Client: The target is a DUF1801 domain-containing protein from Flavobacteriaceae: MKPAEEYIFNKPEPYKSIMMHLHAVIELALPTTELKYKWGLPCYYIGKRPICYLNQSKDYVDVGFWHAAYIDEKFHMYLVSEKRKLVKSLRYKTLKEVIDEVLIAILNEICQHKDKSLTT

The starting nanobody, numbered sequentially along its chain, is: QVQLVQSGGGLVQAGGSLRLSCAASVRIDDILIMGWYRQAPGKQRELVADIDFGDGINYADSGKGRFTISRDNAKNTVYLQMNRLKPEDTAVYYCHAVVFFGGLQDAWGQGTQVTVSS

In silico complex, binder last:
């Protein structure tokens, strides 16, 4: 089993189920993505360009986006930045909190800008 | 803690070229963004160029077309090739890295002087 898949499968519930669902939505939205393992996290790429990553911390799962500067402000109400300079996240404590349509819309927007630098 | 070791720089006549190097104490393919800023006397530090871990590159307008950033993962080093240098390029150049460990953290080199004489 590849390290990124092992990361997901070894998570306790509810985080395992949240991550498996997120993986399915990411693959549906962007079928050309490749899942790699970097910084100890599942990271999704199209070619050399990073798209997003999955992280479980404390009592939540994040979908993190390095290209946060390119996400339309209408989605910012769904995103958590904290003190991070480049990254914004969709953050979930339960599977029912996942809004597939918002995730898909953000993924499509990131994909449109994927070849641009992480800095603007 | 990431350490950045700069080399290159010095005095050159207008129209000349210099190559700046920055070696990191960690694998640079694990660094989120690496590149250079510069600061002339009395001015704010400004971006010159950076390269991200997916090889996305950003050039500031002031050096676009004249400066080239590149990375060599085997040597753990990022390079800035500066061609057709102008007196306006005179500044202290600082290597910069954004790392992902424990959240986003910055590391800076100590700076190297670039002086372009007319």
């Amino acid at each position: 089993m590849k390290p990124a898949e092992e990361y997901i499968f070894n998570k306790p519930e509810p985080y395992k189920s949240i991550m498996m669902h997120l993986h399915a939505v990411i693959e549906l939205a962007l079928p050309t993505t490749e899942l790699k393992y970097k910084w100890g996290l599942p990271c999704y790429y199209i070619g050399k360009r990073p798209i997003c990553y999955l992280n479980q911390s404390k009592d939540y799962v994040d979908v993190g986006f390095w290209h946060a500067a390119y996400i339309d402000e209408k989605f910012h109400m769904y995103l958590v930045s904290e003190k991070r300079k480049l990254v914004k996240s969709l953050r979930y404590k339960t599977l029912k909190e996942v809004i597939d349509e918002v995730l898909i819309a953000i993924l499509n927007e990131i994909c449109q800008h994927k070849d641009k630098s992480l800095t603007t | 803690q990431v350490q950045l070791v700069q080399s290159g720089g010095g005095l050159v006549q207008a129209g000349g070229s210099l190559r700046l190097s920055c070696a990191a104490s960690v694998r640079i393919d694990d660094i989120l963004i690496m590149g250079w800023y510069r600061q002339a006397p009395g001015k704010q530090r400004e971006l010159v160029a950076d390269i991200d871990f997916g090889d996305g590159i950003n050039y500031a307008d002031s050096g676009k077309g004249r400066f080239t950033i590149s990375r060599d993962n085997a040597k753990n080093t990022v390079y800035l090739q500066m061609n057709r240098l102008k007196p306006e390029d005179t500044a202290v150049y600082y290597c910069h890295a954004v790392v992902f460990f424990g959240g986003l953290q910055d590391a800076w080199g100590q700076g190297t002087q670039v002086t372009v004489s007319s």

Consultant: The structures and binding effects discussed here may be plausible, but all are computed rather than measured.

Client: What does D106L do in the binder's CDR3?

Consultant: It is predicted to diminish binding. Neither aspartate nor leucine holds a steady contact with the target here, so the contacts don't explain the loss. The starting design remains the baseline.

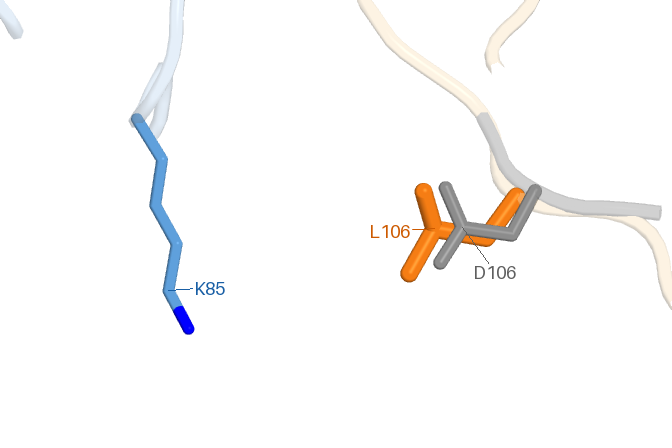
D106L near target K85, with the old side chain in gray, the new one in orange and the target in blue. Dashes in these pictures mark polar contacts in a single prediction; some don't hold up in repeat predictions, and the text doesn't count them.

Client: What about D52T/F53M in CDR2?

Consultant: Expect a much weaker binder, with no reliable placement on the target. Baseline D52 forms a salt bridge with target R49, and both packs against target L118 and hydrogen-bonds to its backbone. Binder F53 nestles among target K38, W39, Y45, P50, W66 and L118. Losing the charge, the aromatic ring or both could be responsible.

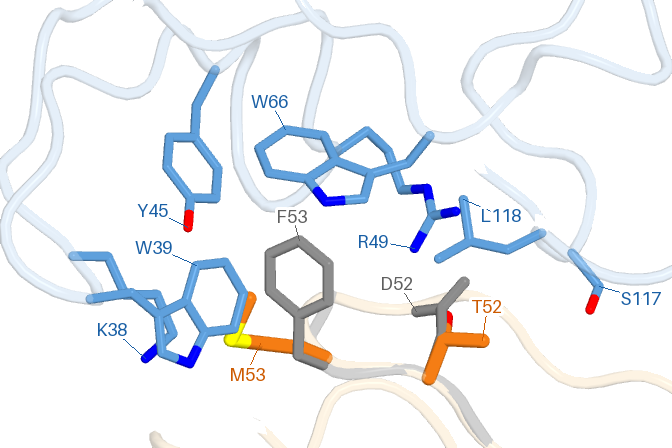
D52T/F53M laid onto the baseline pose, with target W39, Y45, R49, W66 and L118.

Client: And L32H/F101V, in CDR1 and CDR3?

Consultant: The pair is predicted to be severely damaging, and its bound position is uncertain. Binder L32 normally lies against target W66 and L118, and F101 against target W39. A more polar histidine and a smaller valine may suit these hydrophobic surfaces poorly, though their effects can't be separated.

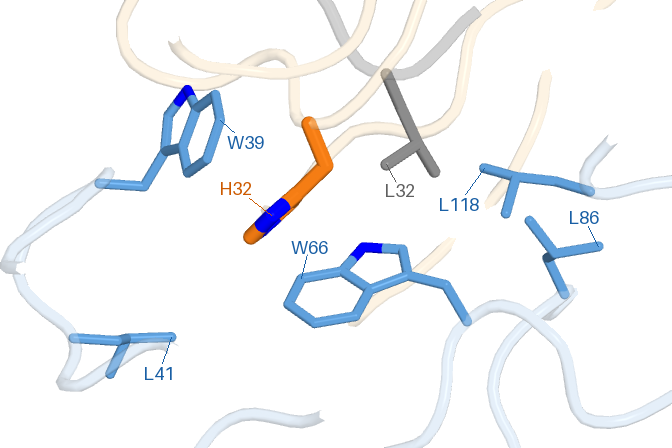
L32H with target W39, L41, W66, L86 and L118.

Client: How does F100M fare in CDR3?

Consultant: It is predicted to boost binding greatly and becomes the baseline. Methionine keeps phenylalanine's contacts with target W39 and Y53 and also reaches W66. Its flexible chain may fit between these aromatics better than a rigid ring.

The surroundings shift too. Binder L32 gains target L86, V98 meets target K85, and D50 hydrogen-bonds to target S117, while I33 loses target L86 and L104 loses target R84.

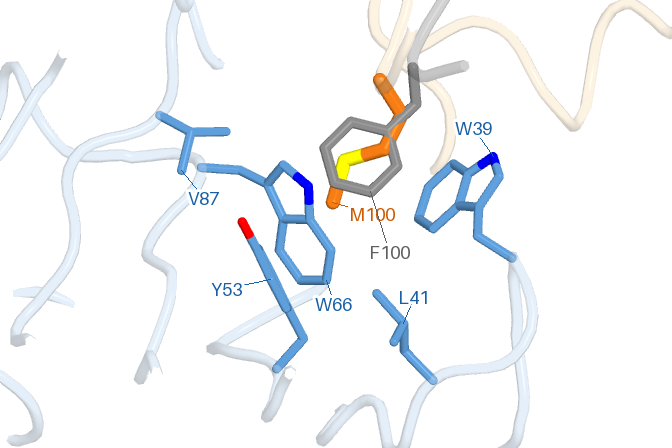
F100M among target W39, L41, Y53, W66 and V87.

Client: What happens with D29G/L32M in CDR1?

Consultant: This variant is expected to be a weaker binder than the new baseline. Glycine keeps the backbone hydrogen bond to target K38, and methionine touches target W39, W66 and L86 just as leucine does. The contacts offer no explanation, though both swaps add flexibility, which could make the loop costlier to settle.

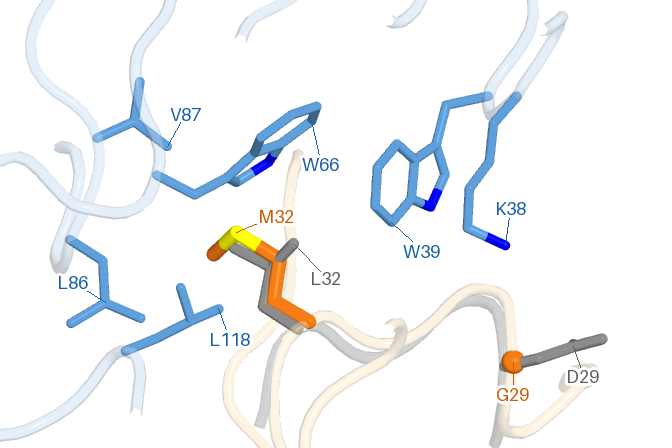
D29G/L32M with target K38, W39, W66 and L86.

Client: What about D52Y?

Consultant: Predicted binding falls sharply, and no convincing pose emerges. Tyrosine is bulky and neutral, so it cannot reproduce aspartate's salt bridge to target R49. With no other swap present, this shows that position 52 is sensitive in its own right.

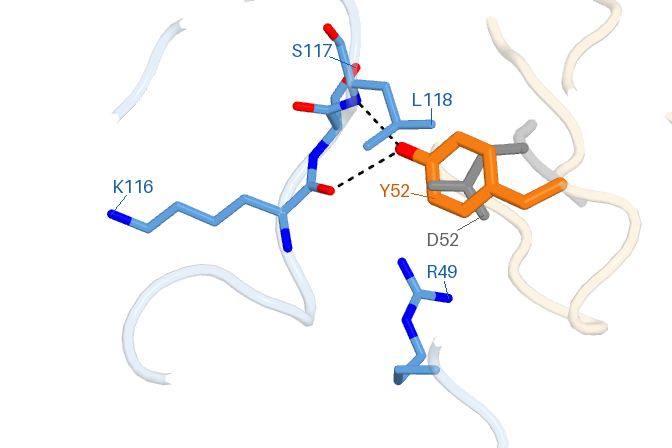
D52Y with target R49, K116, S117 and L118.

Client: Suppose we combine L32A/D106L?

Consultant: That is predicted to be very damaging. Alanine only grazes target L86 and L118, giving up leucine's packing against target W39, W66 and L86. Binder position 106, now against target K85, touches it with either side chain.

Elsewhere, binder I33 and F101 gain packing, but D50 loses its hydrogen bonds to target S117 and T119, and V98 loses target K85. Shrinking L32 plausibly leaves a gap, but D106L is unfavorable in the starting design and may share the blame.

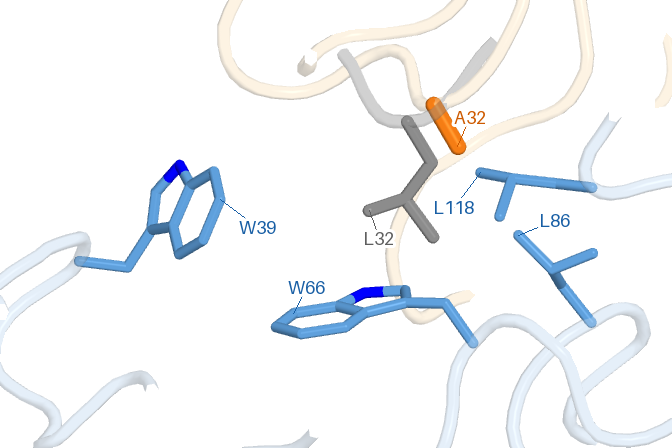
L32A with target W39, W66, L86 and L118.

Client: How about F53S?

Consultant: It is expected to be a far weaker binder and cannot be placed with confidence. A small, polar serine can hardly fill the space phenylalanine occupies among target W39, Y45, W66 and their neighbors. That suggests the ring is a main anchor.

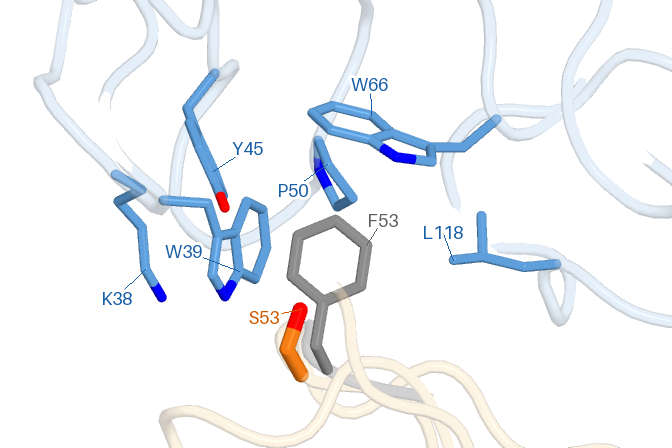
F53S amid target K38, W39, Y45, P50, W66 and L118.

Client: What does N58H/L104A do, across CDR2 and CDR3?

Consultant: It is predicted to diminish binding substantially. Histidine keeps asparagine's contact with target S117 and adds T120, while position 104 has no lasting target contact before or after. However, binder V98 loses target K85, and F101 loses target W39 and L41. Perhaps L104 supports the shape of CDR3, but the pair doesn't isolate that.

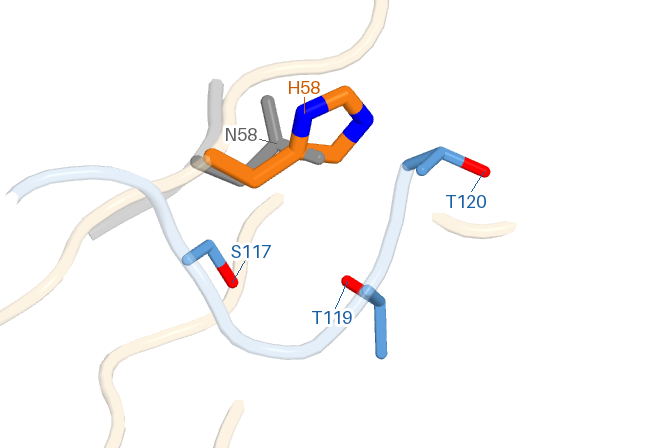
N58H beside target S117, T119 and T120.

Client: And I33V/N58H, across CDR1 and CDR2?

Consultant: This combination is predicted to be advantageous, and both swaps join F100M in the baseline. Valine preserves isoleucine's contact with target T119. Histidine now hydrogen-bonds to the backbone of target D115 and S117 and packs against K116 and S117. Binder D55 gains packing on target K48, although M100 loses target W66 and F101 loses target L41.

Histidine's polar ring seems suited to this loop near the target's C-terminus. Given its different outcome alongside L104A, though, the credit belongs to the pair.

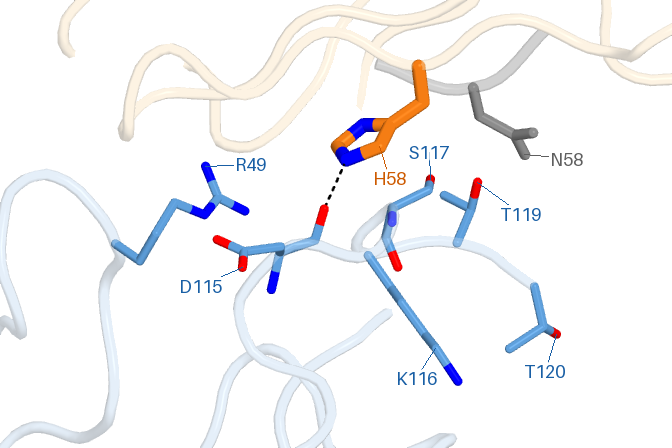
N58H with target R49, D115, K116, S117, T119 and T120.

Client: What is the effect of D52S?

Consultant: The predicted damage is large, with no dependable pose. Serine is small and can hydrogen-bond, but lacks the charge to pair with target R49. Bulk alone therefore seems unlikely to explain the tyrosine result.

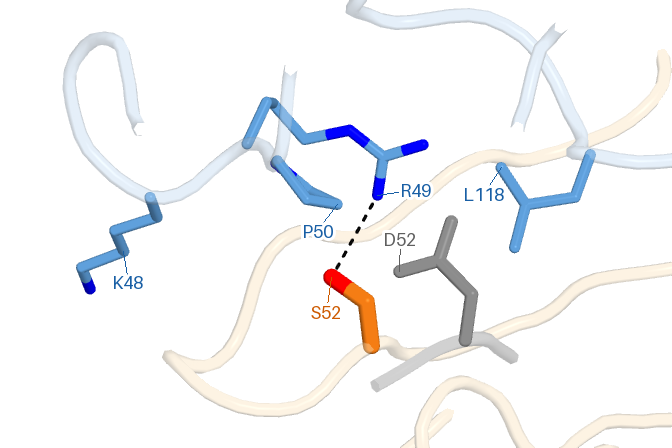
D52S with target K48, R49, P50 and L118.

Client: And D50T in CDR2?

Consultant: It is expected to be a weaker binder. Aspartate hydrogen-bonds to target S117 and T119, whereas threonine keeps only S117. Binder H58 also loses its backbone bonds to target D115 and S117 and its packing on K116. Threonine's shorter reach may loosen this whole stretch.

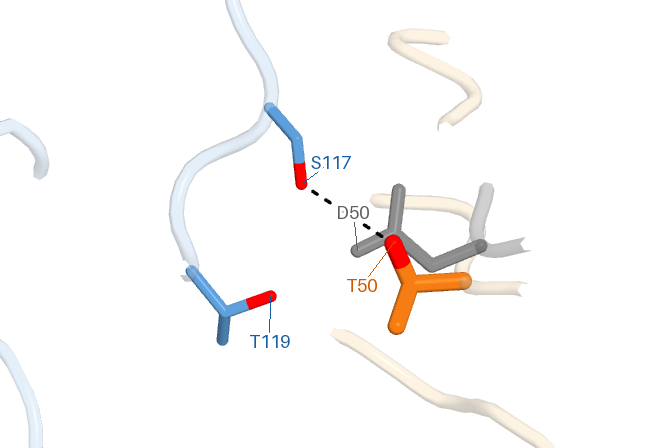
D50T beside target S117 and T119.

Client: What about reversing a charge with D52K?

Consultant: That is predicted to diminish binding drastically, leaving the pose unresolved. In the baseline arrangement, lysine would bring a positive charge toward target R49, probably replacing attraction with repulsion.

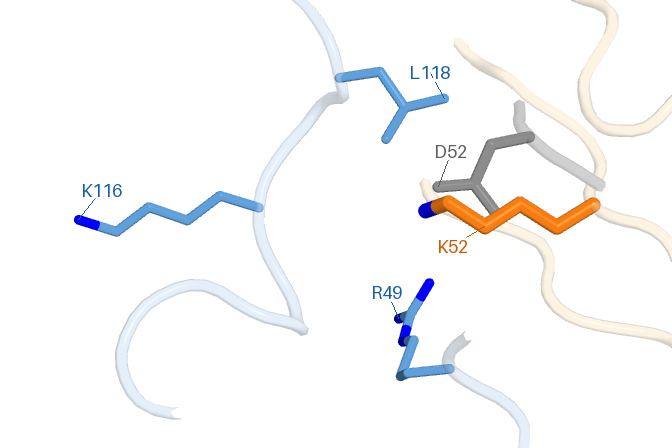
D52K with target R49, K116 and L118.

Client: What if the aspartate moves along the loop, with D52P/G54D?

Consultant: A much weaker binder is expected, again without a trustworthy pose. Proline removes the charge facing target R49 and constrains the backbone. Binder G54 normally hydrogen-bonds to that arginine through its backbone, and a side chain there might disturb the loop. Whatever each swap contributes, the relocated aspartate doesn't compensate.

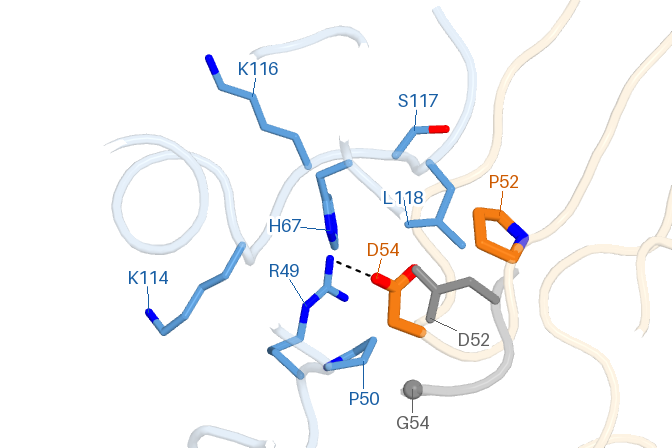
D52P/G54D with target R49, P50, K116, S117 and L118.

Client: How does D50N compare?

Consultant: It is predicted to be tolerated, with binding essentially unchanged, so the baseline keeps D50. Asparagine retains the hydrogen bonds to target S117 and T119, and binder M100 regains target W66. Taken with threonine, this suggests position 50 depends on shape and hydrogen bonding more than charge.

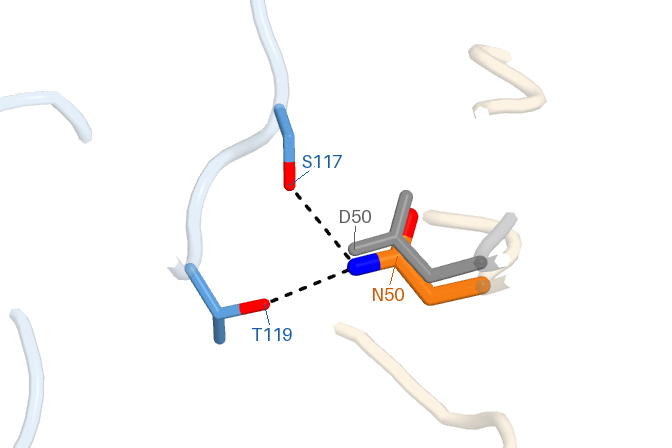
D50N beside target S117 and T119.

Client: What about D30G/V98T, in CDR1 and CDR3?

Consultant: Together they are predicted to be highly damaging. Binder position 30 merely brushes target W39 either way. Valine at 98 packs against target K85 and L86, but threonine keeps only L86, and binder H58 loses its backbone bonds and its contact with target K116. A hydroxyl replacing a methyl may spoil the packing, or glycine may loosen CDR1.

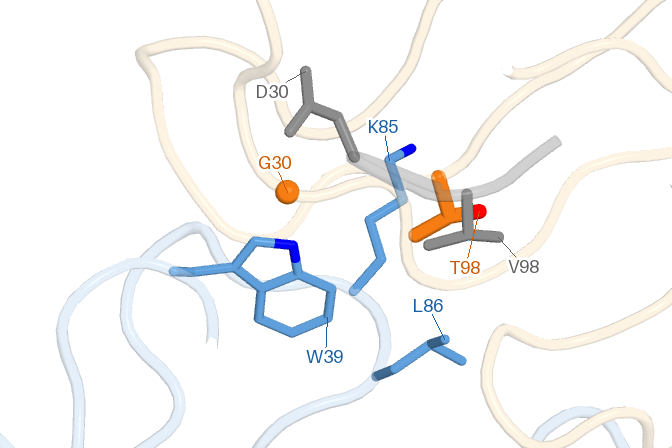
D30G/V98T with target W39, K85 and L86.

Client: And L32I?

Consultant: It is expected to be a far weaker binder. Isoleucine still touches target W39 and W66 but misses L86, and binder Q105 loses target R84 and K85. The side chains are equal in size, so branching closer to the backbone probably fits this patch less well.

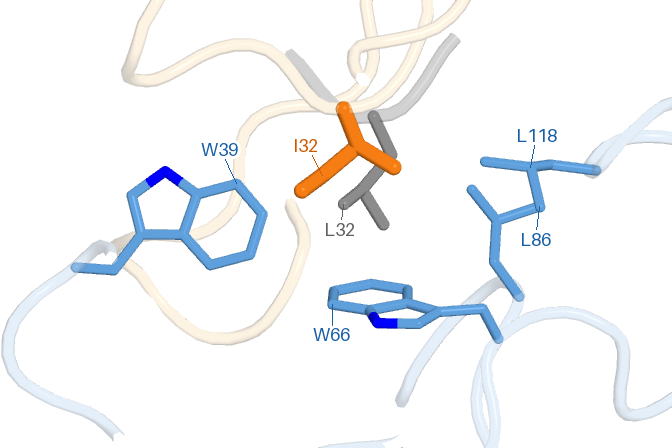
L32I with target W39, W66, L86 and L118.

Client: Which design comes out best overall?

Consultant: The one carrying I33V/N58H/F100M. It has a confidently modelled interface and is expected to be a much stronger binder than the start: QVQLVQSGGGLVQAGGSLRLSCAASVRIDDILVMGWYRQAPGKQRELVADIDFGDGIHYADSGKGRFTISRDNAKNTVYLQMNRLKPEDTAVYYCHAVVMFGGLQDAWGQGTQVTVSS

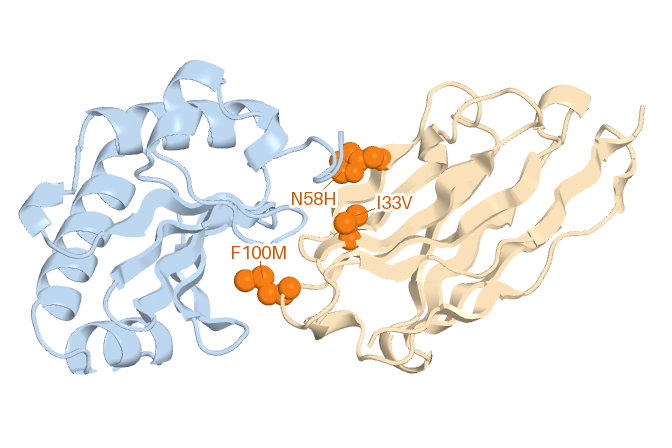
The final complex, with the target in pale blue, the binder in pale orange and the changed side chains as orange spheres.

Client: So what does this target want from a binder?

Consultant: The predictions favor hydrophobic side chains fitted closely around target W39 and W66. That means an aromatic F53, leucine's particular shape at 32, and methionine over phenylalanine at 100. Alongside them, the best design keeps F101 against target W39 and V98 against target K85 and L86.

They also favor aspartate at binder position 52 facing target R49, supported by the G54 backbone and by D55 pairing with target K48. The target's C-terminal loop suits hydrogen-bonding partners: aspartate or asparagine at 50, and histidine at 58 when combined with V33.

They argue against removing or reversing the charge at 52, shrinking F53, reshaping L32 or putting threonine at 50. Even a position without steady target contact calls for care, since D106L is predicted to weaken binding.